The target is small ribosomal subunit protein bS6, from bacteria.

Target sequence: MALRPYETMIVFDTTVDAQSIQQALDRALETIRNHGGSPGALDRWGKRPLAYEIKKRKEGYYVVVEFAGESSTVDELDRILTLSDEVLRFKILRRHDRAPARVAAEA

Starting nanobody, numbered sequentially: QVQLQESGGGLVQAGGSLRLSCAASGNISSIRARGWYRQAPGKEREFVAAINWNGRTNYADSVKGRFTISRDNAKNTVYLQMNSLKPEDTAVYYCASGLGDYWGQGTQVTVSS

A model of the two together, with the target as the first chain:
């Protein structure tokens, strides 16, 4: 089955150190690669106010990752992010009318 | 340090129900997500269900629609409600924190046909 374009927005907990955030991000990228997918563009938005408080946090560290994958890619990414204590929130969306994800230089 | 203690296992007939509990103690502010895993004799440990601090859940396909994970933050306890049990659900069930930083001792669930 052909790979399909996805994106995930991941909101990391800013109370953990930057190394822990990077390790959690790397784990997500490896999950995509190891489960039939290919990470593409990675956009680090940095610290942003949350639209509403999450566990008494008023800000999060936002990263958007585009990737190509299949249903197994998305299923495993969802599981890993659900279990990642560094992650406050995430959303994975399928993008039907976008070009397949591309590998970006790490920012 | 965090300690996890499972309870609620036992013997039940096929089609029956059990509710497992996983109580956390110690520095629980260092954990947010909990998951249930199981291991049947001669098989590898497999993921069953997870819940994070935000209440998001994730289930293995083999248990969707039959098992429900939930949490009671006041008691620092996570539950696994297991309905419509099958002999294939027979296993030792383990509670774990996050991506497996801490594990409980396990509780036996046996489903008789």
């Amino acid at each position: 089955m052909a790979l399909r374009p996805y994106e995930t927005m991941i909101v990391f907990d800013t109370t953990v150190d930057a190394q822990s955030i990077q390790q959690a991000l790397d784990r997500a990228l490896e999950t995509i690669r190891n489960h039939g997918g290919s990470p593409g563009a990675l956009d680090r938005w940095g610290k942003r106010p949350l639209a509403y408080e999450i566990k008494k946090r008023k800000e999060g560290y936002y990263v958007v990752v585009e990737f190509a994958g299949e249903s197994s890619t998305v299923d495993e990414l969802d599981r890993i992010l659900t279990l990642s204590d560094e992650v406050l929130r995430f959303k994975i969306l399928r993008r039907h009318d976008r070009a397949p994800a591309r590998v970006a230089a790490e920012a | 340090q965090v300690q996890l203690q499972e309870s609620g296992g036992g013997l039940v007939q096929a089609g029956g129900s059990l509710r497992l509990s996983c109580a956390a103690s110690g520095n629980i502010s260092s954990i947010r997500a909990r998951g249930w895993y199981r291991q049947a004799p001669g098989k590898e440990r497999e993921f069953v269900a997870a819940i994070n601090w935000n209440g998001r859940t994730n289930y293995a396909d083999s248990v969707k629609g039959r098992f429900t994970i939930s949490r009671d933050n006041a008691k620092n306890t996570v539950y696994l409600q297991m309905n419509s049990l099958k002999p294939e659900d027979t296993a030792v069930y383990y509670c774990a924190s996050g991506l497996g930083d801490y594990w409980g001792q396990g509780t036996q669930v046996t489903v008789s046909s």

All structures and binding changes here are computed predictions, not lab measurements.

## Step 1: Arg56→Trp and Asn58→Tyr

Relative to the starting nanobody, our first template, Arg56→Trp with Asn58→Tyr in CDR2 is predicted to strongly disfavor complex formation. In the template, Arg56 forms a salt bridge with target Asp78, lies against target Phe90 and hydrogen-bonds to its backbone. Asn58 hydrogen-bonds to the same aspartate and touches target Arg79 and Thr82. The mutant cannot be placed reliably. Two bulky aromatics probably disrupt this polar network, though their effects can't be separated.

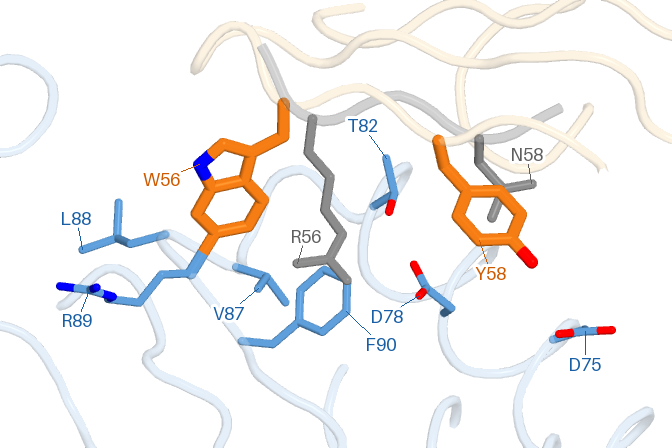
Arg56→Trp and Asn58→Tyr, with old side chains gray, new ones orange, and target residues including Asp78, Thr82 and Phe90 blue. In every panel, a dashed line is a polar contact in that particular model; the discussion ignores those that don't recur across predictions.

## Step 2: Gly98→His and Leu99→Trp

With Gly98→His and Leu99→Trp in CDR3, the nanobody likely ranks far below the template in predicted binding. Gly98 only grazes target Leu83 and Asp85, while Leu99 rests against target Arg27 and Leu83. No dependable binding mode emerges for the mutant. Both residues grow, so crowding is a plausible cause.

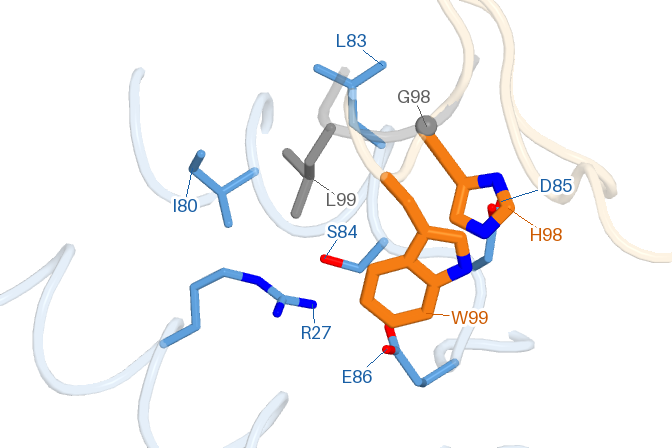
Gly98→His and Leu99→Trp overlaid on the template's pose, near target Arg27, Leu83 and Asp85.

## Step 3: Arg32→Lys

Judged against the template, Arg32→Lys in CDR1 confers essentially no change in predicted binding. Lysine loses some packing against target Asp13 but keeps the salt bridge to it, along with the hydrogen bonds to target Asp85. It also remains near the like charge of target Arg57. Either cation seems adequate, and the template keeps arginine.

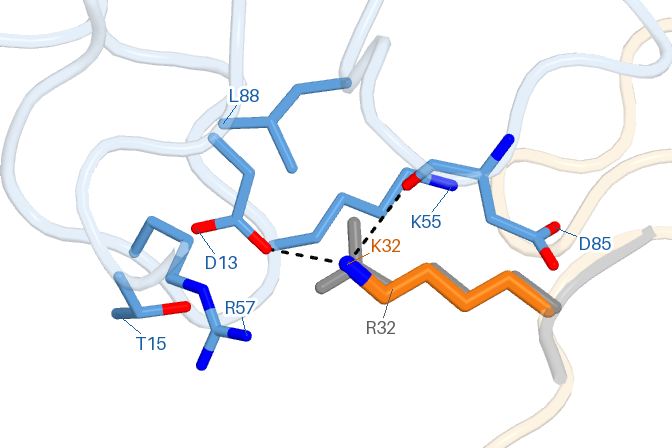
Arg32→Lys with target Asp13, Arg57 and Asp85.

## Step 4: Gly98→Tyr

The Gly98→Tyr mutation seems to hurt predicted binding badly. Glycine sits at the edge of target Leu83 and Asp85, and with tyrosine there the complex becomes uncertain. Position 98 may lack room for a ring, or CDR3 may need glycine's flexibility. Either would also fit step 2.

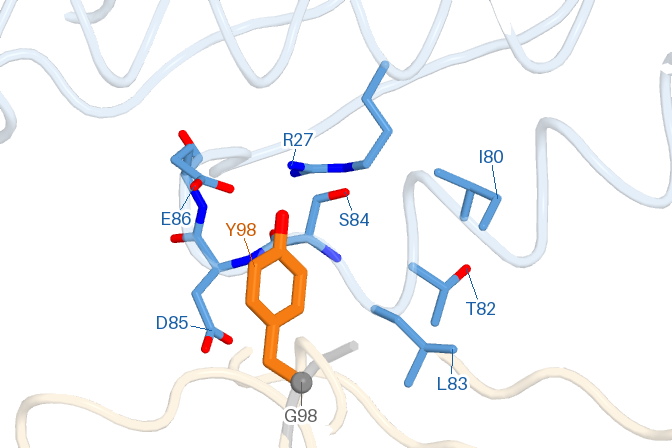
Gly98→Tyr overlaid on the template's pose, near target Leu83, Ser84 and Asp85.

## Step 5: Arg56→Gly

Due to Arg56→Gly, the modelled interaction is undermined. The salt bridge to target Asp78 and the contacts with target Phe90 disappear, leaving a glancing touch on target Thr82. This suggests that the long, charged side chain does useful work.

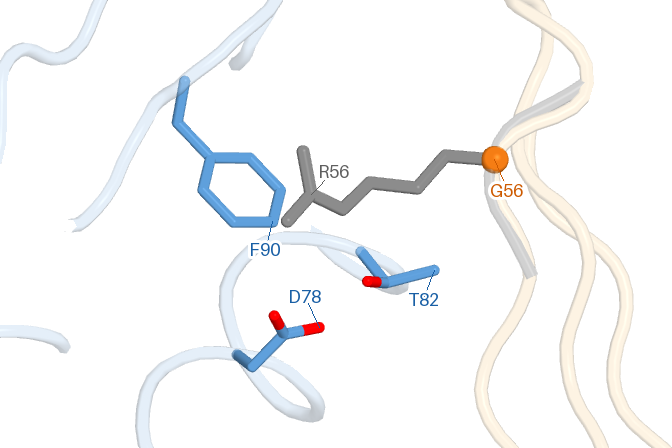
Arg56→Gly with target Asp78, Thr82 and Phe90.

## Step 6: Asn54→Met

Relative to the template, Asn54→Met in CDR2 is predicted to favor complex formation. Asparagine hardly reaches target Leu88, whereas methionine settles against target Ile54, Lys55 and Leu88. A flexible, nonpolar side chain probably covers this patch better than a short amide.

Next door, binder Trp53 trades its contact with target Ile54 for one with target Arg57, and the backbone of binder Arg32 loses its hydrogen bond to target Asp85. Met54 joins the template.

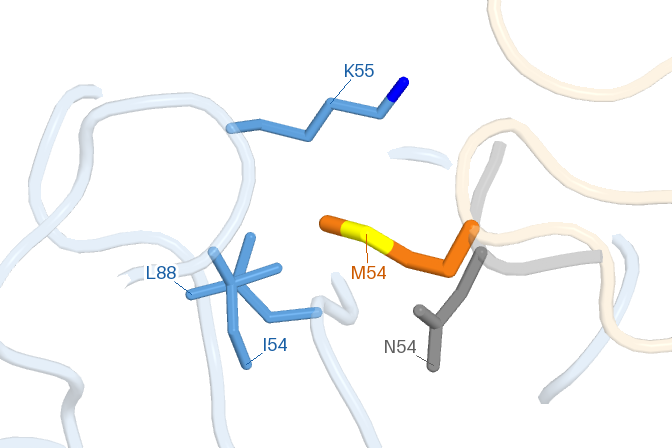
Asn54→Met with target Ile54, Lys55 and Leu88.

## Step 7: Leu99→Arg

With Leu99→Arg in CDR3, the nanobody is expected to rank above the template as a binder. Leucine's packing against target Arg27 and Leu83 gives way to a salt bridge with target Glu86. Binder Arg32 regains its backbone hydrogen bond to target Asp85, and binder Asp101 no longer sits close to that acid. Better charge matching with this acidic loop is the likely reason. Arg99 is carried forward.

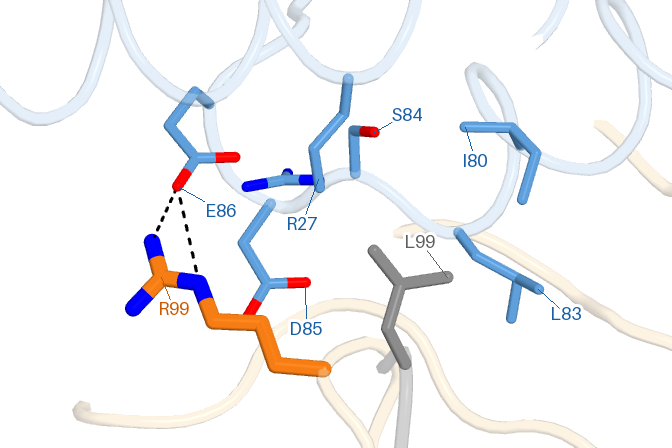
Leu99→Arg with target Arg27, Leu83, Asp85 and Glu86.

## Step 8: Ala33→Pro and Asn58→Arg

Judged against the template, Ala33→Pro in CDR1 plus Asn58→Arg in CDR2 confers greatly diminished predicted binding. Ala33 touches target Leu83 and hydrogen-bonds through its backbone to target Asp85, but proline has no backbone NH to donate. Arginine at 58 would replace a hydrogen-bond partner of target Asp78 with a positive charge beside target Arg79. Either could be responsible, and the mutant's placement is too uncertain to tell.

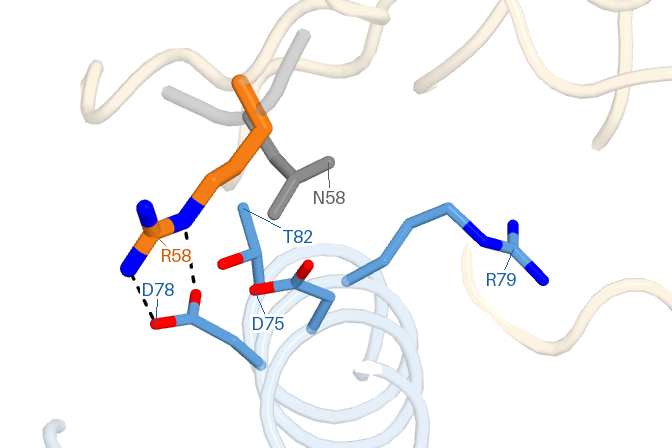
Asn58→Arg with target Asp75, Asp78, Arg79 and Thr82.

## Step 9: Trp53→Tyr

The Trp53→Tyr mutation in CDR2 is predicted to hurt. Tryptophan spans target Lys55, Arg57 and Leu88, while tyrosine reaches only Lys55. Binder Asp61 is no longer near the like charge of target Asp75, but any relief evidently falls short. The breadth of the indole ring seems to matter.

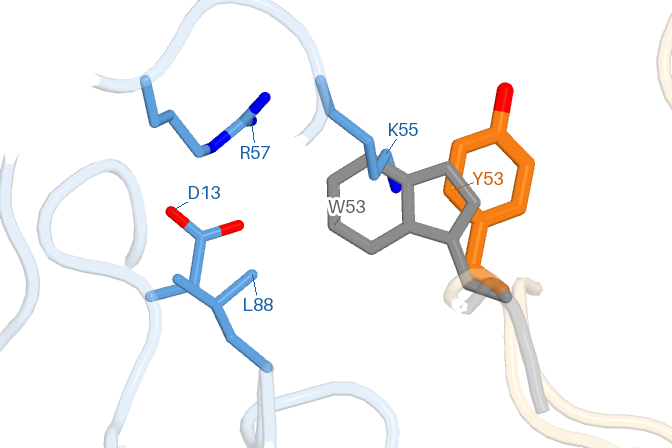
Trp53→Tyr with target Lys55, Arg57 and Leu88.

## Step 10: Arg56→Tyr

Arg56→Tyr undermines the computed interaction. Tyrosine looks well connected, hydrogen-bonding to target Asp78 and lying against target Asp78, Thr82 and Phe90. However, it lacks arginine's salt bridge and its bond to the Phe90 backbone. Read alongside step 5, this suggests that packing cannot substitute for charge here.

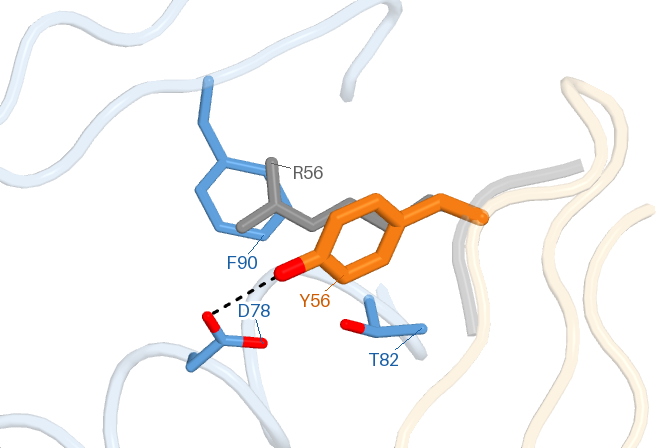
Arg56→Tyr with target Asp78, Thr82 and Phe90.

## Step 11: Trp53→Asp

Relative to the template, Trp53→Asp is predicted to sharply disfavor complex formation. Aspartate gains a salt bridge to target Lys55 but gives up target Arg57 and Leu88, and binder Met54 loses touch with Leu88 too. A probably exposed ion pair seems a poor exchange for that much packing.

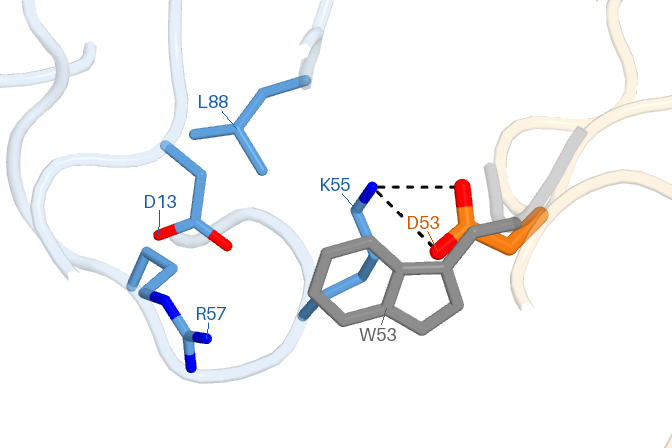
Trp53→Asp with target Asp13, Lys55, Arg57 and Leu88.

## Step 12: Ala33→Ser and Asn52→His

With Ala33→Ser in CDR1 and Asn52→His in CDR2, the nanobody likely ranks above the template in modelled binding. Serine preserves alanine's contacts and adds hydrogen bonds to target Asp85 and the backbone of target Thr82. Asn52 only leans on Thr82, but histidine also reaches target Leu88 and hydrogen-bonds to the backbones of target Ser84 and Val87. Binder Trp53 now touches target Asp85 and bonds to its backbone.

Satisfying the polar groups along this stretch plausibly explains the gain, though neither mutation can be credited alone. Both enter the template.

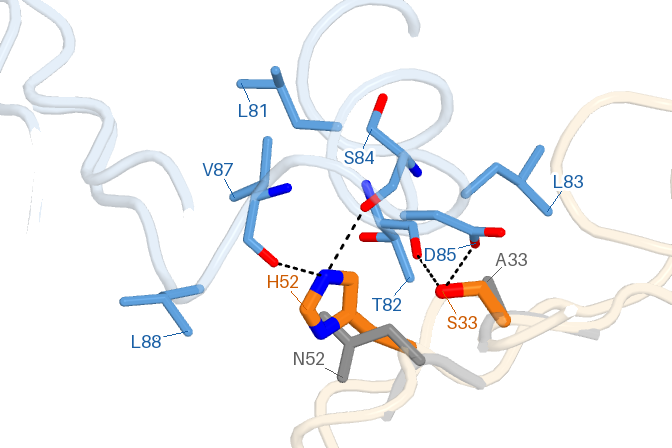
Ala33→Ser and Asn52→His with target Thr82, Ser84, Asp85, Val87 and Leu88.

## Step 13: Gly35→Arg

Judged against the template, Gly35→Arg at the end of CDR1 confers weaker predicted binding. Arginine makes fuller contact with target Leu83, which glycine only brushes, but binder Arg99 loses its salt bridge to target Glu86. The added bulk or charge may push Arg99 aside.

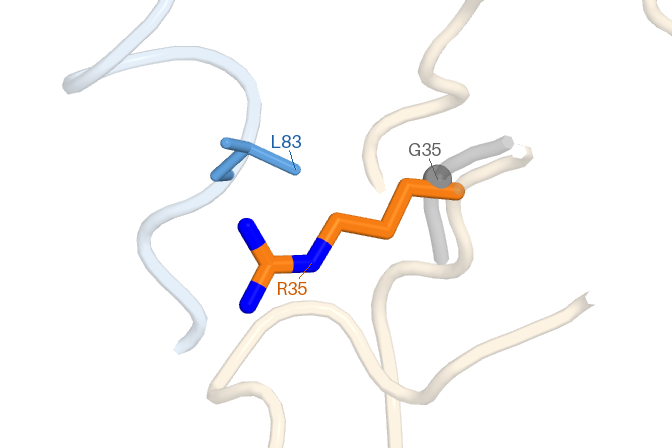
Gly35→Arg with target Leu83.

## Step 14: Ser33→Ala and His52→Phe

Combining Ser33→Ala with His52→Phe seems to hurt predicted binding severely. Alanine lacks the hydroxyl that bonds to target Thr82 and Asp85, and phenylalanine's ring cannot reproduce histidine's bonds to the target backbone. No trustworthy complex is available to inspect. Since earlier templates tolerate Ala33, Phe52 is the likelier cause, but it is not tested alone.

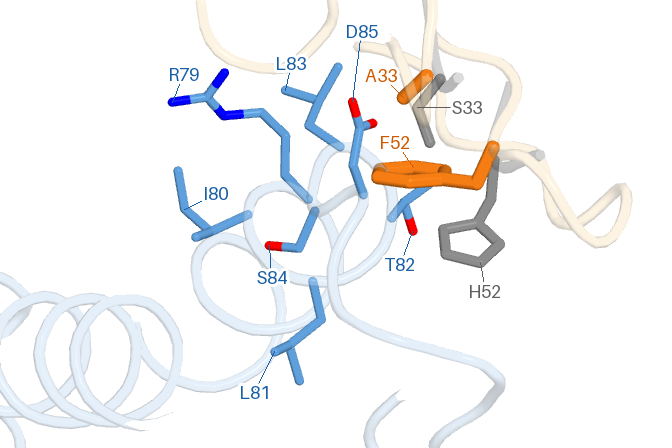
Ser33→Ala and His52→Phe overlaid on the template's pose, near target Thr82, Leu83, Ser84 and Asp85.

## Step 15: Arg56→Lys

After Arg56→Lys, the predicted interaction is essentially undisturbed. Lysine retains the salt bridge to target Asp78 and still lies against target Phe90, without bonding to its backbone. That hydrogen bond therefore looks dispensable, and missing charge best explains the glycine and tyrosine results. Arg56 stays in the template.

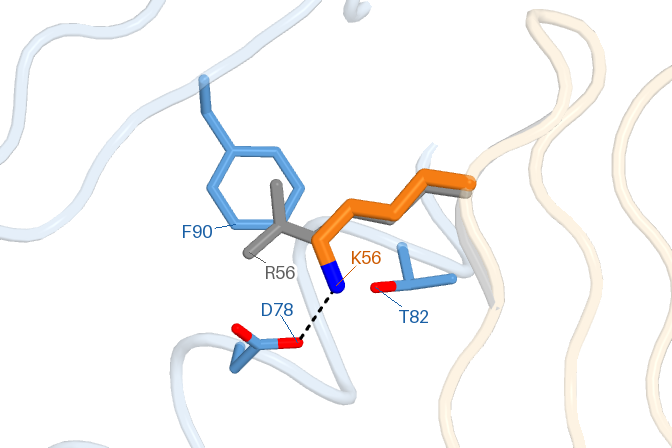
Arg56→Lys with target Asp78, Thr82 and Phe90.

## Step 16: Ile31→Leu and His52→Asn

Relative to the template, Ile31→Leu in CDR1 with His52→Asn is predicted to heavily disfavor complex formation. Ile31 just skims target Asp85, and leucine makes no consistent contact. Asn52 keeps target Thr82 but loses Leu88 and the backbone bonds to Ser84 and Val87.

Nearby, binder Arg32 and Trp53 lose hydrogen bonding to target Asp85. Trp53 also leaves target Asp13, though its backbone gains a bond to target Lys55. Removing histidine may loosen the whole network, but a contribution from Leu31 cannot be excluded.

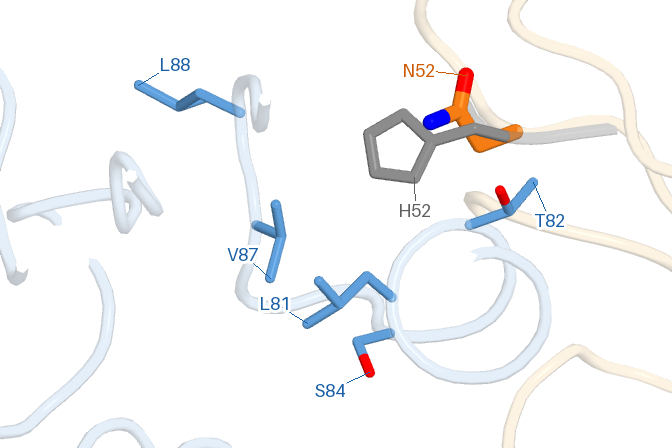
His52→Asn with target Thr82, Ser84, Val87 and Leu88.

## What bS6 wants from a binder

The best design carries Ala33→Ser, Asn52→His, Asn54→Met and Leu99→Arg. It is predicted to bind far better than the starting nanobody, with a confidently modelled interface.

Final sequence: QVQLQESGGGLVQAGGSLRLSCAASGNISSIRSRGWYRQAPGKEREFVAAIHWMGRTNYADSVKGRFTISRDNAKNTVYLQMNSLKPEDTAVYYCASGRGDYWGQGTQVTVSS

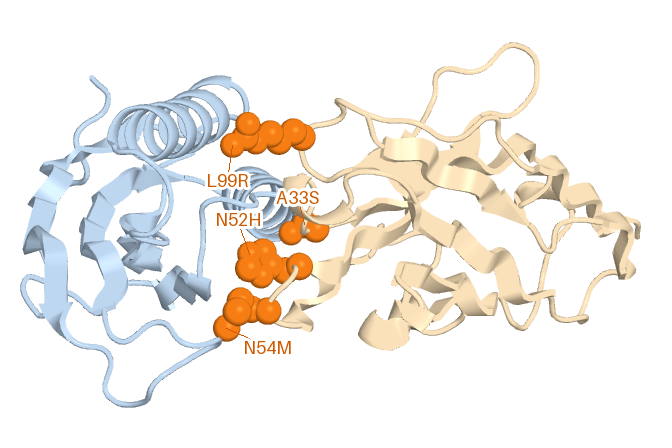
The final complex, with the target pale blue, the binder pale orange, and side chains that differ from the start as orange spheres.

The predictions favor a hydrogen-bonded center along target Thr82 to Leu88, served by a small hydroxyl at binder position 33 together with histidine at 52. Beside it, they favor broad packing: tryptophan at 53 and methionine at 54, both reaching target Leu88.

Around that center, they favor positive side chains at binder positions 32, 56 and 99, facing target Asp13, Asp78 and Glu86 respectively. Lysine does about as well as arginine at 32 and 56. Binder Phe47, Ala50 and Asn58 line the target helix, though none is mutated alone.

The predictions argue against neutral residues at 56, smaller ones at 53, and bulky replacements for Gly35 or Gly98. Proline at 33, phenylalanine at 52 and large residues at 58 are also suspect, on the evidence of paired mutations only. Above all, avoid gaining a new contact at the cost of the packing or salt bridges already in place.